Antibody mutations against PutR

The target was PutR from Gammaproteobacteria: MRRLERDGFITGYVALADAALLNANTVAFIQVLLTNTSTENLRAFNREMRALAEVESCHMVAGGFDYLIKIRCADMQHYQRFLGEKLAAIPLVAQTHTYVVIEEVKSETAIPLDNVPR

The starting antibody Fv, numbered sequentially along each chain: VH: EVQLVESGAEVKKPGASVKVSCKASGYTSTYYALTWVRQAPGQGLEWMGWILAHSGTANYAQRLQGRVTMTTDTSTSTAYMELRSLRSDDTAVYYCARVRSTSGQPLPKYFDPWGQGTLVTVSS VL: DIQMTQSPSSLSASVGDRVTITCRASQSIDSYLNWYQQKPGKAPKLLISAASSLESGVPSRFSGSGSGTDFTLTISSLQPDDFATYYCQQSKDYPWTFGQGTKLEIK

The predicted pose of the binder on its target:
Amino acid sequence: MRRLERDGFITGYVALADAALLNANTVAFIQVLLTNTSTENLRAFNREMRALAEVESCHMVAGGFDYLIKIRCADMQHYQRFLGEKLAAIPLVAQTHTYVVIEEVKSETAIPLDNVPR
Amino acid sequence: EVQLVESGAEVKKPGASVKVSCKASGYTSTYYALTWVRQAPGQGLEWMGWILAHSGTANYAQRLQGRVTMTTDTSTSTAYMELRSLRSDDTAVYYCARVRSTSGQPLPKYFDPWGQGTLVTVSS
Amino acid sequence: DIQMTQSPSSLSASVGDRVTITCRASQSIDSYLNWYQQKPGKAPKLLISAASSLESGVPSRFSGSGSGTDFTLTISSLQPDDFATYYCQQSKDYPWTFGQGTKLEIK
Repeated sequence: MRRLERDGFITGYVALADAALLNANTVAFIQVLLTNTSTENLRAFNREMRALAEVESCHMVAGGFDYLIKIRCADMQHYQRFLGEKLAAIPLVAQTHTYVVIEEVKSETAIPLDNVPR
Repeated sequence: EVQLVESGAEVKKPGASVKVSCKASGYTSTYYALTWVRQAPGQGLEWMGWILAHSGTANYAQRLQGRVTMTTDTSTSTAYMELRSLRSDDTAVYYCARVRSTSGQPLPKYFDPWGQGTLVTVSS
Repeated sequence: DIQMTQSPSSLSASVGDRVTITCRASQSIDSYLNWYQQKPGKAPKLLISAASSLESGVPSRFSGSGSGTDFTLTISSLQPDDFATYYCQQSKDYPWTFGQGTKLEIK
């Protein structure tokens, strides 16, 4: 264990938590399109996303939109406040498309070691 | 409730600079956007740019690029707009306003509330 | 830049009249259109967002309609408090622009 940490293979540890017990049952994926994708605007949006507690993950993507974000909120009312007050109010945000999660079929943070190339 | 209070009126000479402040209250966090809009006497409204309070990132109207700087101080909840190299046609009331949008499509950006405005007079 | 042209530039009307103000964009702005009211010496006040969404606390005699390039603000029965200058504003593309304003005066 200590050698894998020193060599950078293990970057940290996390505890797995029950979302229902934490009252964090609303999950959504949001596609975000920015007004323009200059380097400075991308960096600005990245800074805003890193700071928002509701944002569980944020990935810049190649395709028909610029970012895919995963958010976790207490309920749908919390989600609506987040969207209107924190995400859509950012002047860089041109469009959003939301996909509310009905069921988390598989959601794991561990890298499957069976699939890691040797 | 969000409220925006601006600094007092100013009189300037051509070539000088002015820095207008906008103090925000009623926000629950530092994650908000402000805009600046000016209005020359008897004229319409001209958008000047926006700033993100948390990061300090700003975007300026192209006509003002190079003369305007917007900043924030999150410790005092105060935003600033500085306009340099003043000319007589910069005489206007300068407003700050909160940028808002809807929670569903479409996502227009609109301004509510507004500060009370700061008159800046530029005269020789 | 997207130019916003309001019509008329000014008008006179009486209390109780129905008034329509138009705003035309130089290119499609979908529904990215907002309306503001401004009284002398005061900051603008938001009336309508997204072309037709009435803001909380705004009287129901105000309504907005349109999409694309042509938009209207309607006041169904003028009240003394409605004499002001009205502005449209687009946020589809930078720079965000306002119409030149429509001054509504008592007849």

All structures and binding effects described here were computed, not measured.

Trial 1. With heavy-chain Y31D/S101L/S103A, predicted affinity fell sharply. In CDR-H1, Y31 had hydrogen-bonded to the backbone of target A51 and leaned against target L52. In CDR-H3, S101 had rested on target A88, while S103 only grazed target L83. The variant could not be placed reliably, so its contacts are unknown. Trading an aromatic ring for a short, charged side chain beside a leucine may have hurt.

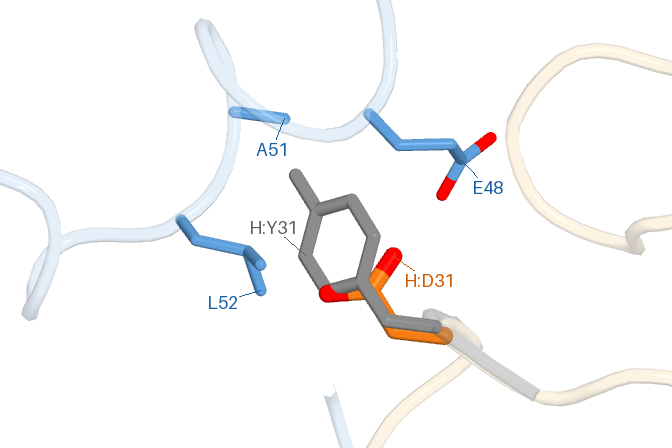
Heavy-chain Y31D near target E48, A51 and L52, with the variant overlaid on the earlier pose (old side chain gray, new one orange, target residues blue). In every panel, a dashed line is a polar contact in that particular model; only those that persist from model to model count as bonds in the text.

Trial 2. Heavy-chain S101P/S103G/Q105D, all in CDR-H3, left predicted affinity about level with the baseline. P101 touched target A89 as well as A88, and G103 made no lasting contact. D105 hydrogen-bonded to target H97, where glutamine had bonded to the backbone of target T96. Heavy-chain P106 also met target Q95. The loop seemed able to exchange contacts at little cost.

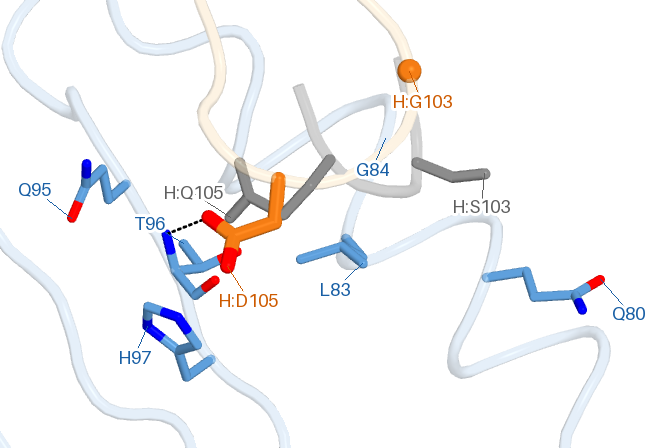
Heavy-chain Q105D/S103G, with target L83, Q95, T96 and H97.

Trial 3. The heavy-chain S103K/L107P variant was predicted to bind much worse, and no dependable model of its complex emerged. S103 had contributed little contact, but L107 had lain across target A88 and the strand residues A94, Q95 and T96. Proline has less reach and no backbone NH to offer a strand, making it the likelier culprit.

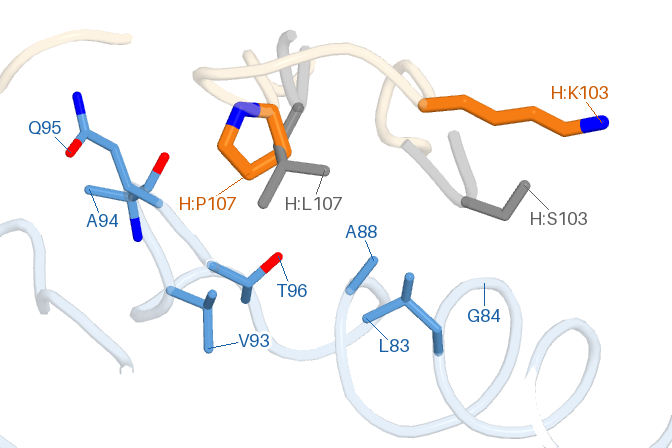
Heavy-chain L107P/S103K, with target A88 and V93 through T96.

Trial 4. Combining heavy-chain V99K with light-chain Y32V lowered predicted affinity steeply. V99, in CDR-H3, had just brushed target P91, and Y32, in CDR-L1, had brushed target A94 and Q95. The variant's position on the target was uncertain. A charge near the nonpolar proline could be costly, as could losing the tyrosine ring.

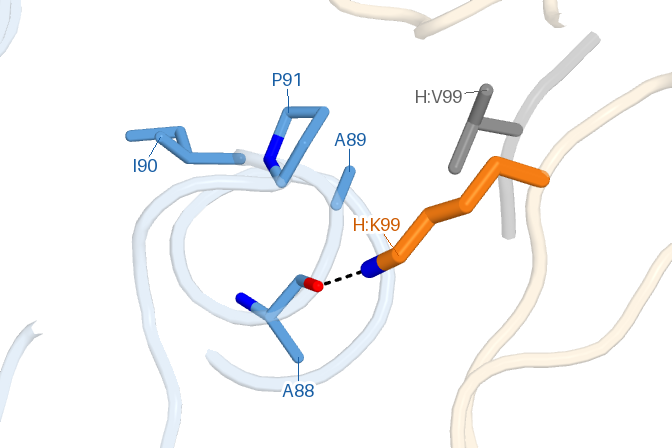
Heavy-chain V99K, with target A88, A89, I90 and P91.

Trial 5. Heavy-chain A53M/S103G made little difference to predicted affinity. Position 53, in CDR-H2, stayed out of regular contact with either side chain. Glycine at 103 gave up a faint touch on target L83, and heavy-chain P106 again met target Q95. Neither mutated position appeared to carry the interface, and the starting design remained the baseline.

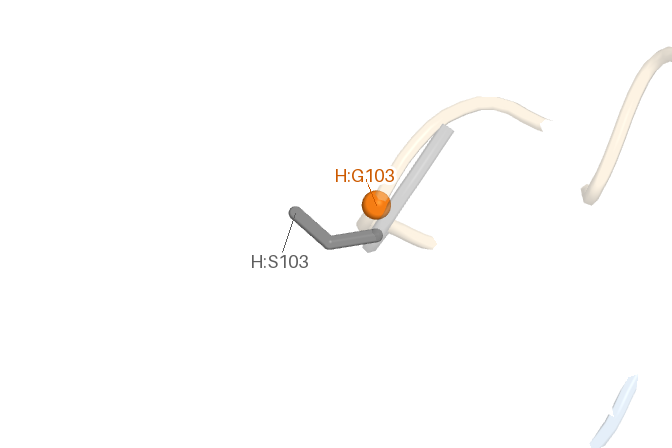
Heavy-chain S103G, with the old binder overlaid on the new pose and no target residue near enough to draw.

Trial 6. With light-chain K92R/Y94F, both in CDR-L3, predicted affinity rose sharply. Y94 had hydrogen-bonded to the backbone of target P91, whereas F94 nestled against both P91 and L92 in that target loop. R92 just reached target T35, where lysine had made no stable contact, and heavy-chain P106 met target Q95. Matching a nonpolar ring to a nonpolar patch probably helped, although the mutations were not tested separately. Both entered the baseline.

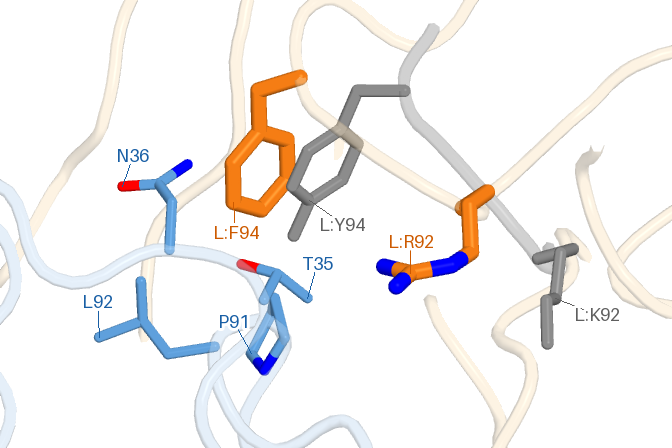
Light-chain Y94F/K92R, with target T35, N36, P91 and L92.

Trial 7. Heavy-chain S29N/A53F was predicted to bind about as well as the new baseline. N29, in CDR-H1, formed a hydrogen bond to E85 on a target helix, a contact serine had lacked. F53 stayed clear of the target, and heavy-chain L107 lost touch with target Q95. The added bond brought no net benefit, perhaps because water competes for such polar groups.

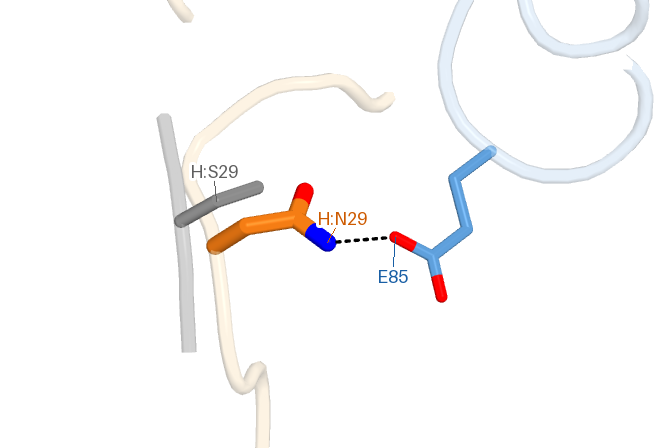
Heavy-chain S29N beside target E85.

Trial 8. Predicted affinity held steady with heavy-chain Q105S/L107I. S105 kept a hydrogen bond to the backbone of target T96 but lost glutamine's other contacts there. I107 preserved leucine's backbone-to-backbone bond with target A94 and added side-chain contact with target A94 and T96. Heavy-chain S101 and K109 gained bonds to the target backbone, while heavy-chain P106 left target Q95. Either branched hydrophobic residue seemed to suit position 107.

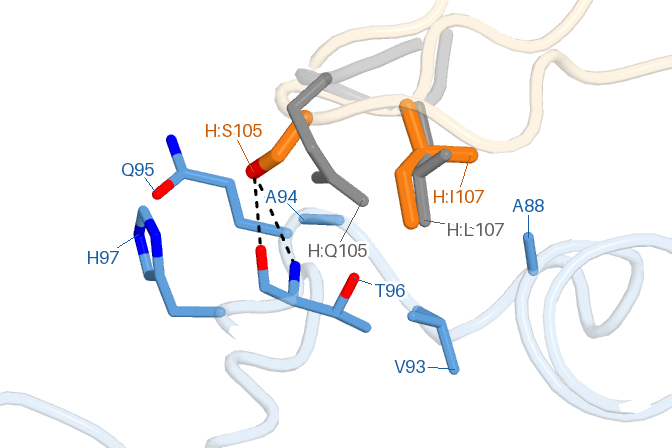
Heavy-chain L107I/Q105S, with target A88 and V93 through H97.

Trial 9. Heavy-chain N59Y with light-chain Y32L/R92H produced no clear shift in predicted affinity. Y59, in CDR-H2, only skimmed target N41, as asparagine had, and H92 was as marginal at target T35 as arginine. Light-chain L32 lost the tyrosine's hydrogen bond to the backbone of target A94. That bond appeared dispensable here, though new contacts from heavy-chain L107 and K109 may have compensated.

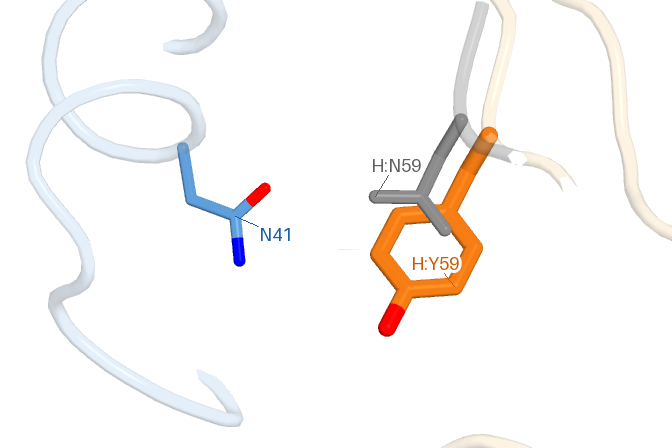
Heavy-chain N59Y beside target N41.

Trial 10. Heavy-chain S29N/P106Q with light-chain L33F was predicted to bind better. N29 again bonded to target E85, Q106 lay against target Q95 as proline had, and F33, in CDR-L1, stayed off the target. Elsewhere, heavy-chain L52 met target P91, light-chain R92 bonded to the backbone of target T35, and heavy-chain Q105 exchanged its earlier contacts with target T96 for a backbone-to-backbone bond. Since S29N had brought no gain in trial 7, subtle loop reshaping is a plausible explanation. All three mutations joined the baseline.

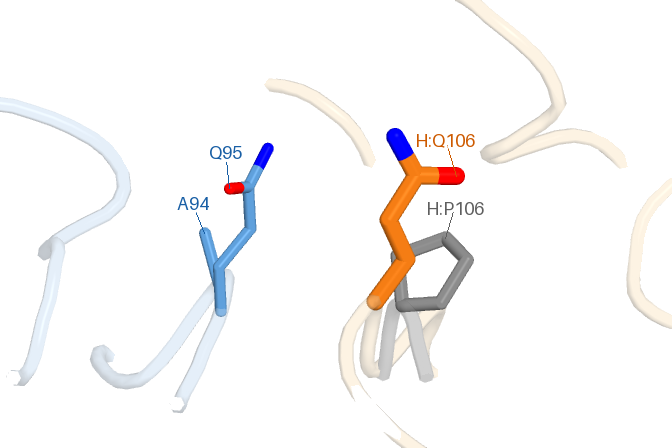
Heavy-chain P106Q, with target A94 and Q95.

Trial 11. With heavy-chain S103R/P108V and light-chain R92G, predicted affinity rose. Neither CDR-H3 position held a regular contact before or after, and G92 lost arginine's hydrogen bond to target T35, so the mutated residues' own contacts do not explain the gain. Their neighbors shifted, however: heavy-chain L107 settled against target V93 and A94, and heavy-chain K109 bonded to the backbone of target I90, while heavy-chain Q106 left target Q95. The loop may have seated better. This variant became the baseline.

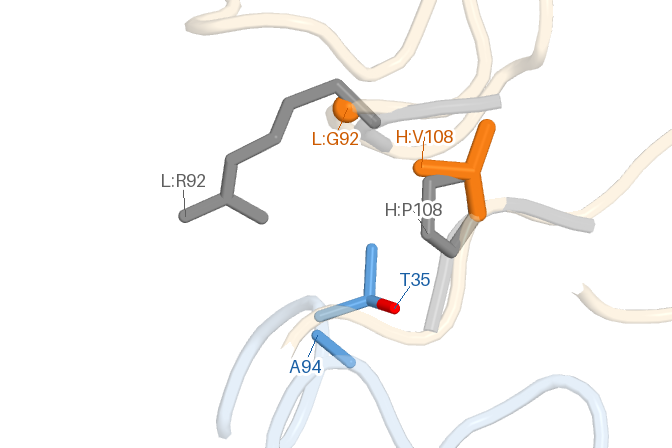
Light-chain R92G and heavy-chain P108V, with target T35 and A94.

Trial 12. Heavy-chain W50M/S101V/K109F was predicted to bind far worse, and its placement on the target was unresolved. W50, in CDR-H2, had covered target P91 and L92, and S101 had touched target A88. K109, in CDR-H3, had lain against target P91 while hydrogen-bonding to the backbones of target A88, I90 and V93. Lysine's amino group suits a cluster of carbonyl oxygens, and phenylalanine cannot donate those bonds. Losing the broad tryptophan ring may also have mattered.

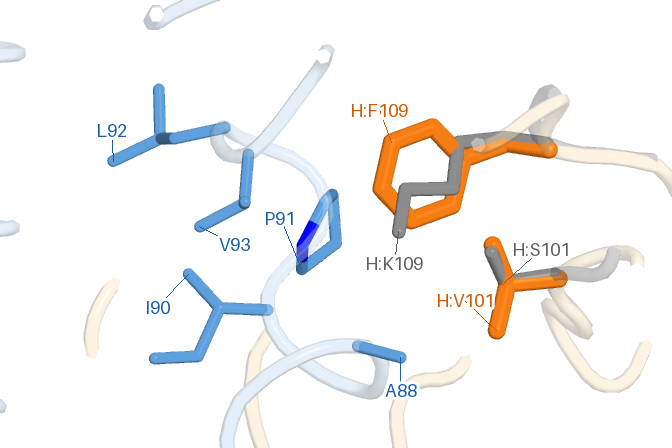
Heavy-chain K109F/S101V overlaid on the earlier pose, with target A88 and I90 through V93.

Trial 13. Heavy-chain A33L/W50Y plus light-chain D93Y brought a large fall in predicted affinity. Heavy-chain L33, in CDR-H1, still touched target P91, but Y50 reached only P91, missing target L92. Y93, in CDR-L3, leaned on target N36 in place of aspartate's hydrogen bond. Despite some new contacts elsewhere, heavy-chain L52 and K109 both let go of target I90, and heavy-chain N59 lost a bond to target N41. The fit around the proline was probably disturbed.

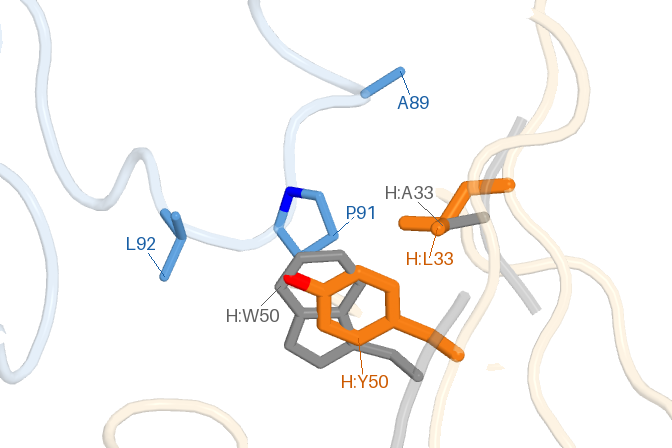
Heavy-chain W50Y/A33L, with target A89, P91 and L92.

Trial 14. Predicted affinity fell a long way with heavy-chain Y31Q and light-chain Y32Q/F94H. Q31 kept contact with target K86 but lost target L52. Q32 gave up both the packing and the hydrogen bond at target A94. H94 only grazed target T35, P91 and L92, where phenylalanine had sat snugly. Three large rings had given way to more polar side chains, and the lost packing likely added up.

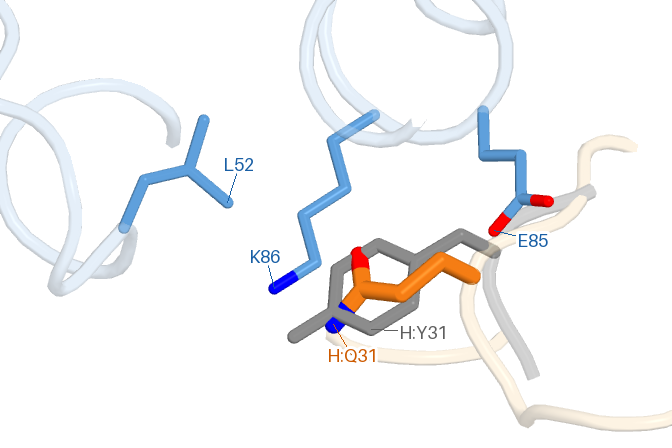
Heavy-chain Y31Q, with target L52, E85 and K86.

Trial 15. Heavy-chain Y31L/L107H with light-chain F94Q was predicted to bind worse than the baseline. L31 lost target L52 and K86, and Q94 kept just a faint touch on target L92. H107 retained the backbone bond to target A94 and added a hydrogen bond to target T96, but left target V93. Heavy-chain Y32 picked up target E48, K86 and I90, while heavy-chain A33 and L52 came away from target P91. The new contacts apparently could not offset a looser hold on the proline.

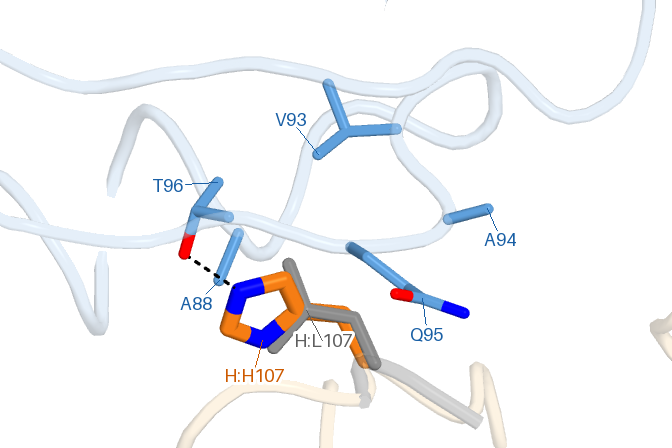
Heavy-chain L107H, with target A88 and V93 through T96.

Trial 16. With heavy-chain L52E/S101R and light-chain F94Y, predicted affinity fell heavily. Heavy-chain L52, in CDR-H2, had fitted against target E48, I90 and P91; glutamate instead put a negative charge beside E48, a likely source of repulsion. R101 kept contact with target A88 and bonded to the backbone of target G84. Y94 regained its hydrogen bond to target P91 at the expense of packing there, and light-chain W96 lost P91 too, consistent with trial 6.

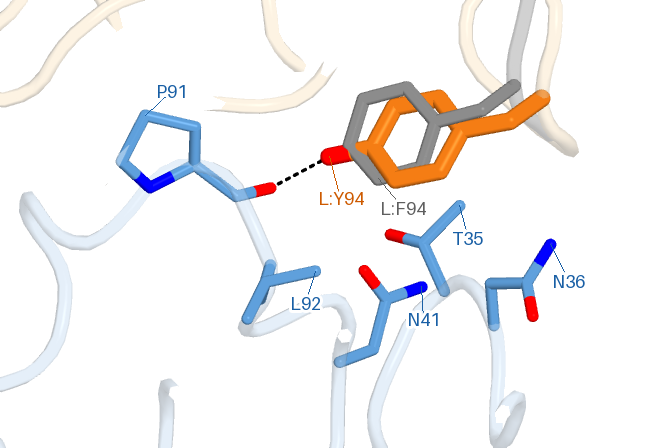
Light-chain F94Y, with target T35, N36, N41, P91 and L92.

Trial 17. Heavy-chain G104Y with light-chain D93Y/F94S was predicted to bind much worse. Y104, in CDR-H3, lost glycine's slight contact with target T96, and Y93 lost the hydrogen bond to target N36. S94 merely brushed N36, giving up phenylalanine's contacts with target T35, P91 and L92. Serine was probably too small and polar for that patch.

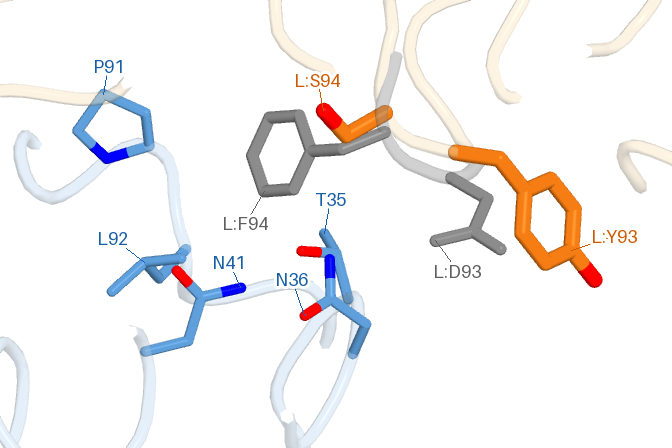
Light-chain F94S/D93Y, with target T35, N36, N41, P91 and L92.

The best design overall came from trial 11 and was predicted to bind far better than the start, with a confidently modelled interface. It carried heavy-chain S29N/S103R/P106Q/P108V and light-chain L33F/K92G/Y94F.

Its sequence was: VH: EVQLVESGAEVKKPGASVKVSCKASGYTNTYYALTWVRQAPGQGLEWMGWILAHSGTANYAQRLQGRVTMTTDTSTSTAYMELRSLRSDDTAVYYCARVRSTRGQQLVKYFDPWGQGTLVTVSS VL: DIQMTQSPSSLSASVGDRVTITCRASQSIDSYFNWYQQKPGKAPKLLISAASSLESGVPSRFSGSGSGTDFTLTISSLQPDDFATYYCQQSGDFPWTFGQGTKLEIK

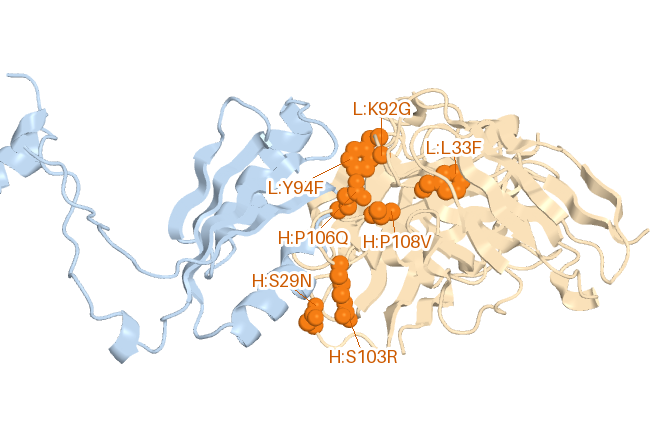
The final complex, with the target pale blue, the binder pale orange and side chains that differ from the start shown as orange spheres.

The predictions favored a close, nonpolar fit around target P91 and L92, supplied by heavy-chain A33, W50 and L52 and light-chain F94 and W96. Every variant that replaced F94 with a more polar residue fared worse, though always alongside other mutations. The models also favored a lysine at heavy-chain 109 to bond with the backbone of that target loop, and leucine or isoleucine at heavy-chain 107, with its backbone paired to target A94.

Around this core, the preferred design had an aromatic heavy-chain Y31 against target L52 and K86, and a light-chain D93 bonded to target N36. Heavy-chain H54, S55 and T57 offered polar partners to target E48. Heavy-chain 53 and 105 and light-chain 92 accepted varied side chains.

Because mutations came in groups, individual blame remains an inference. Still, the predictions argued against a negative charge beside target E48, proline at heavy-chain 107, replacing heavy-chain Y31, W50 or K109, and trading nonpolar contact with target P91 for an extra hydrogen bond.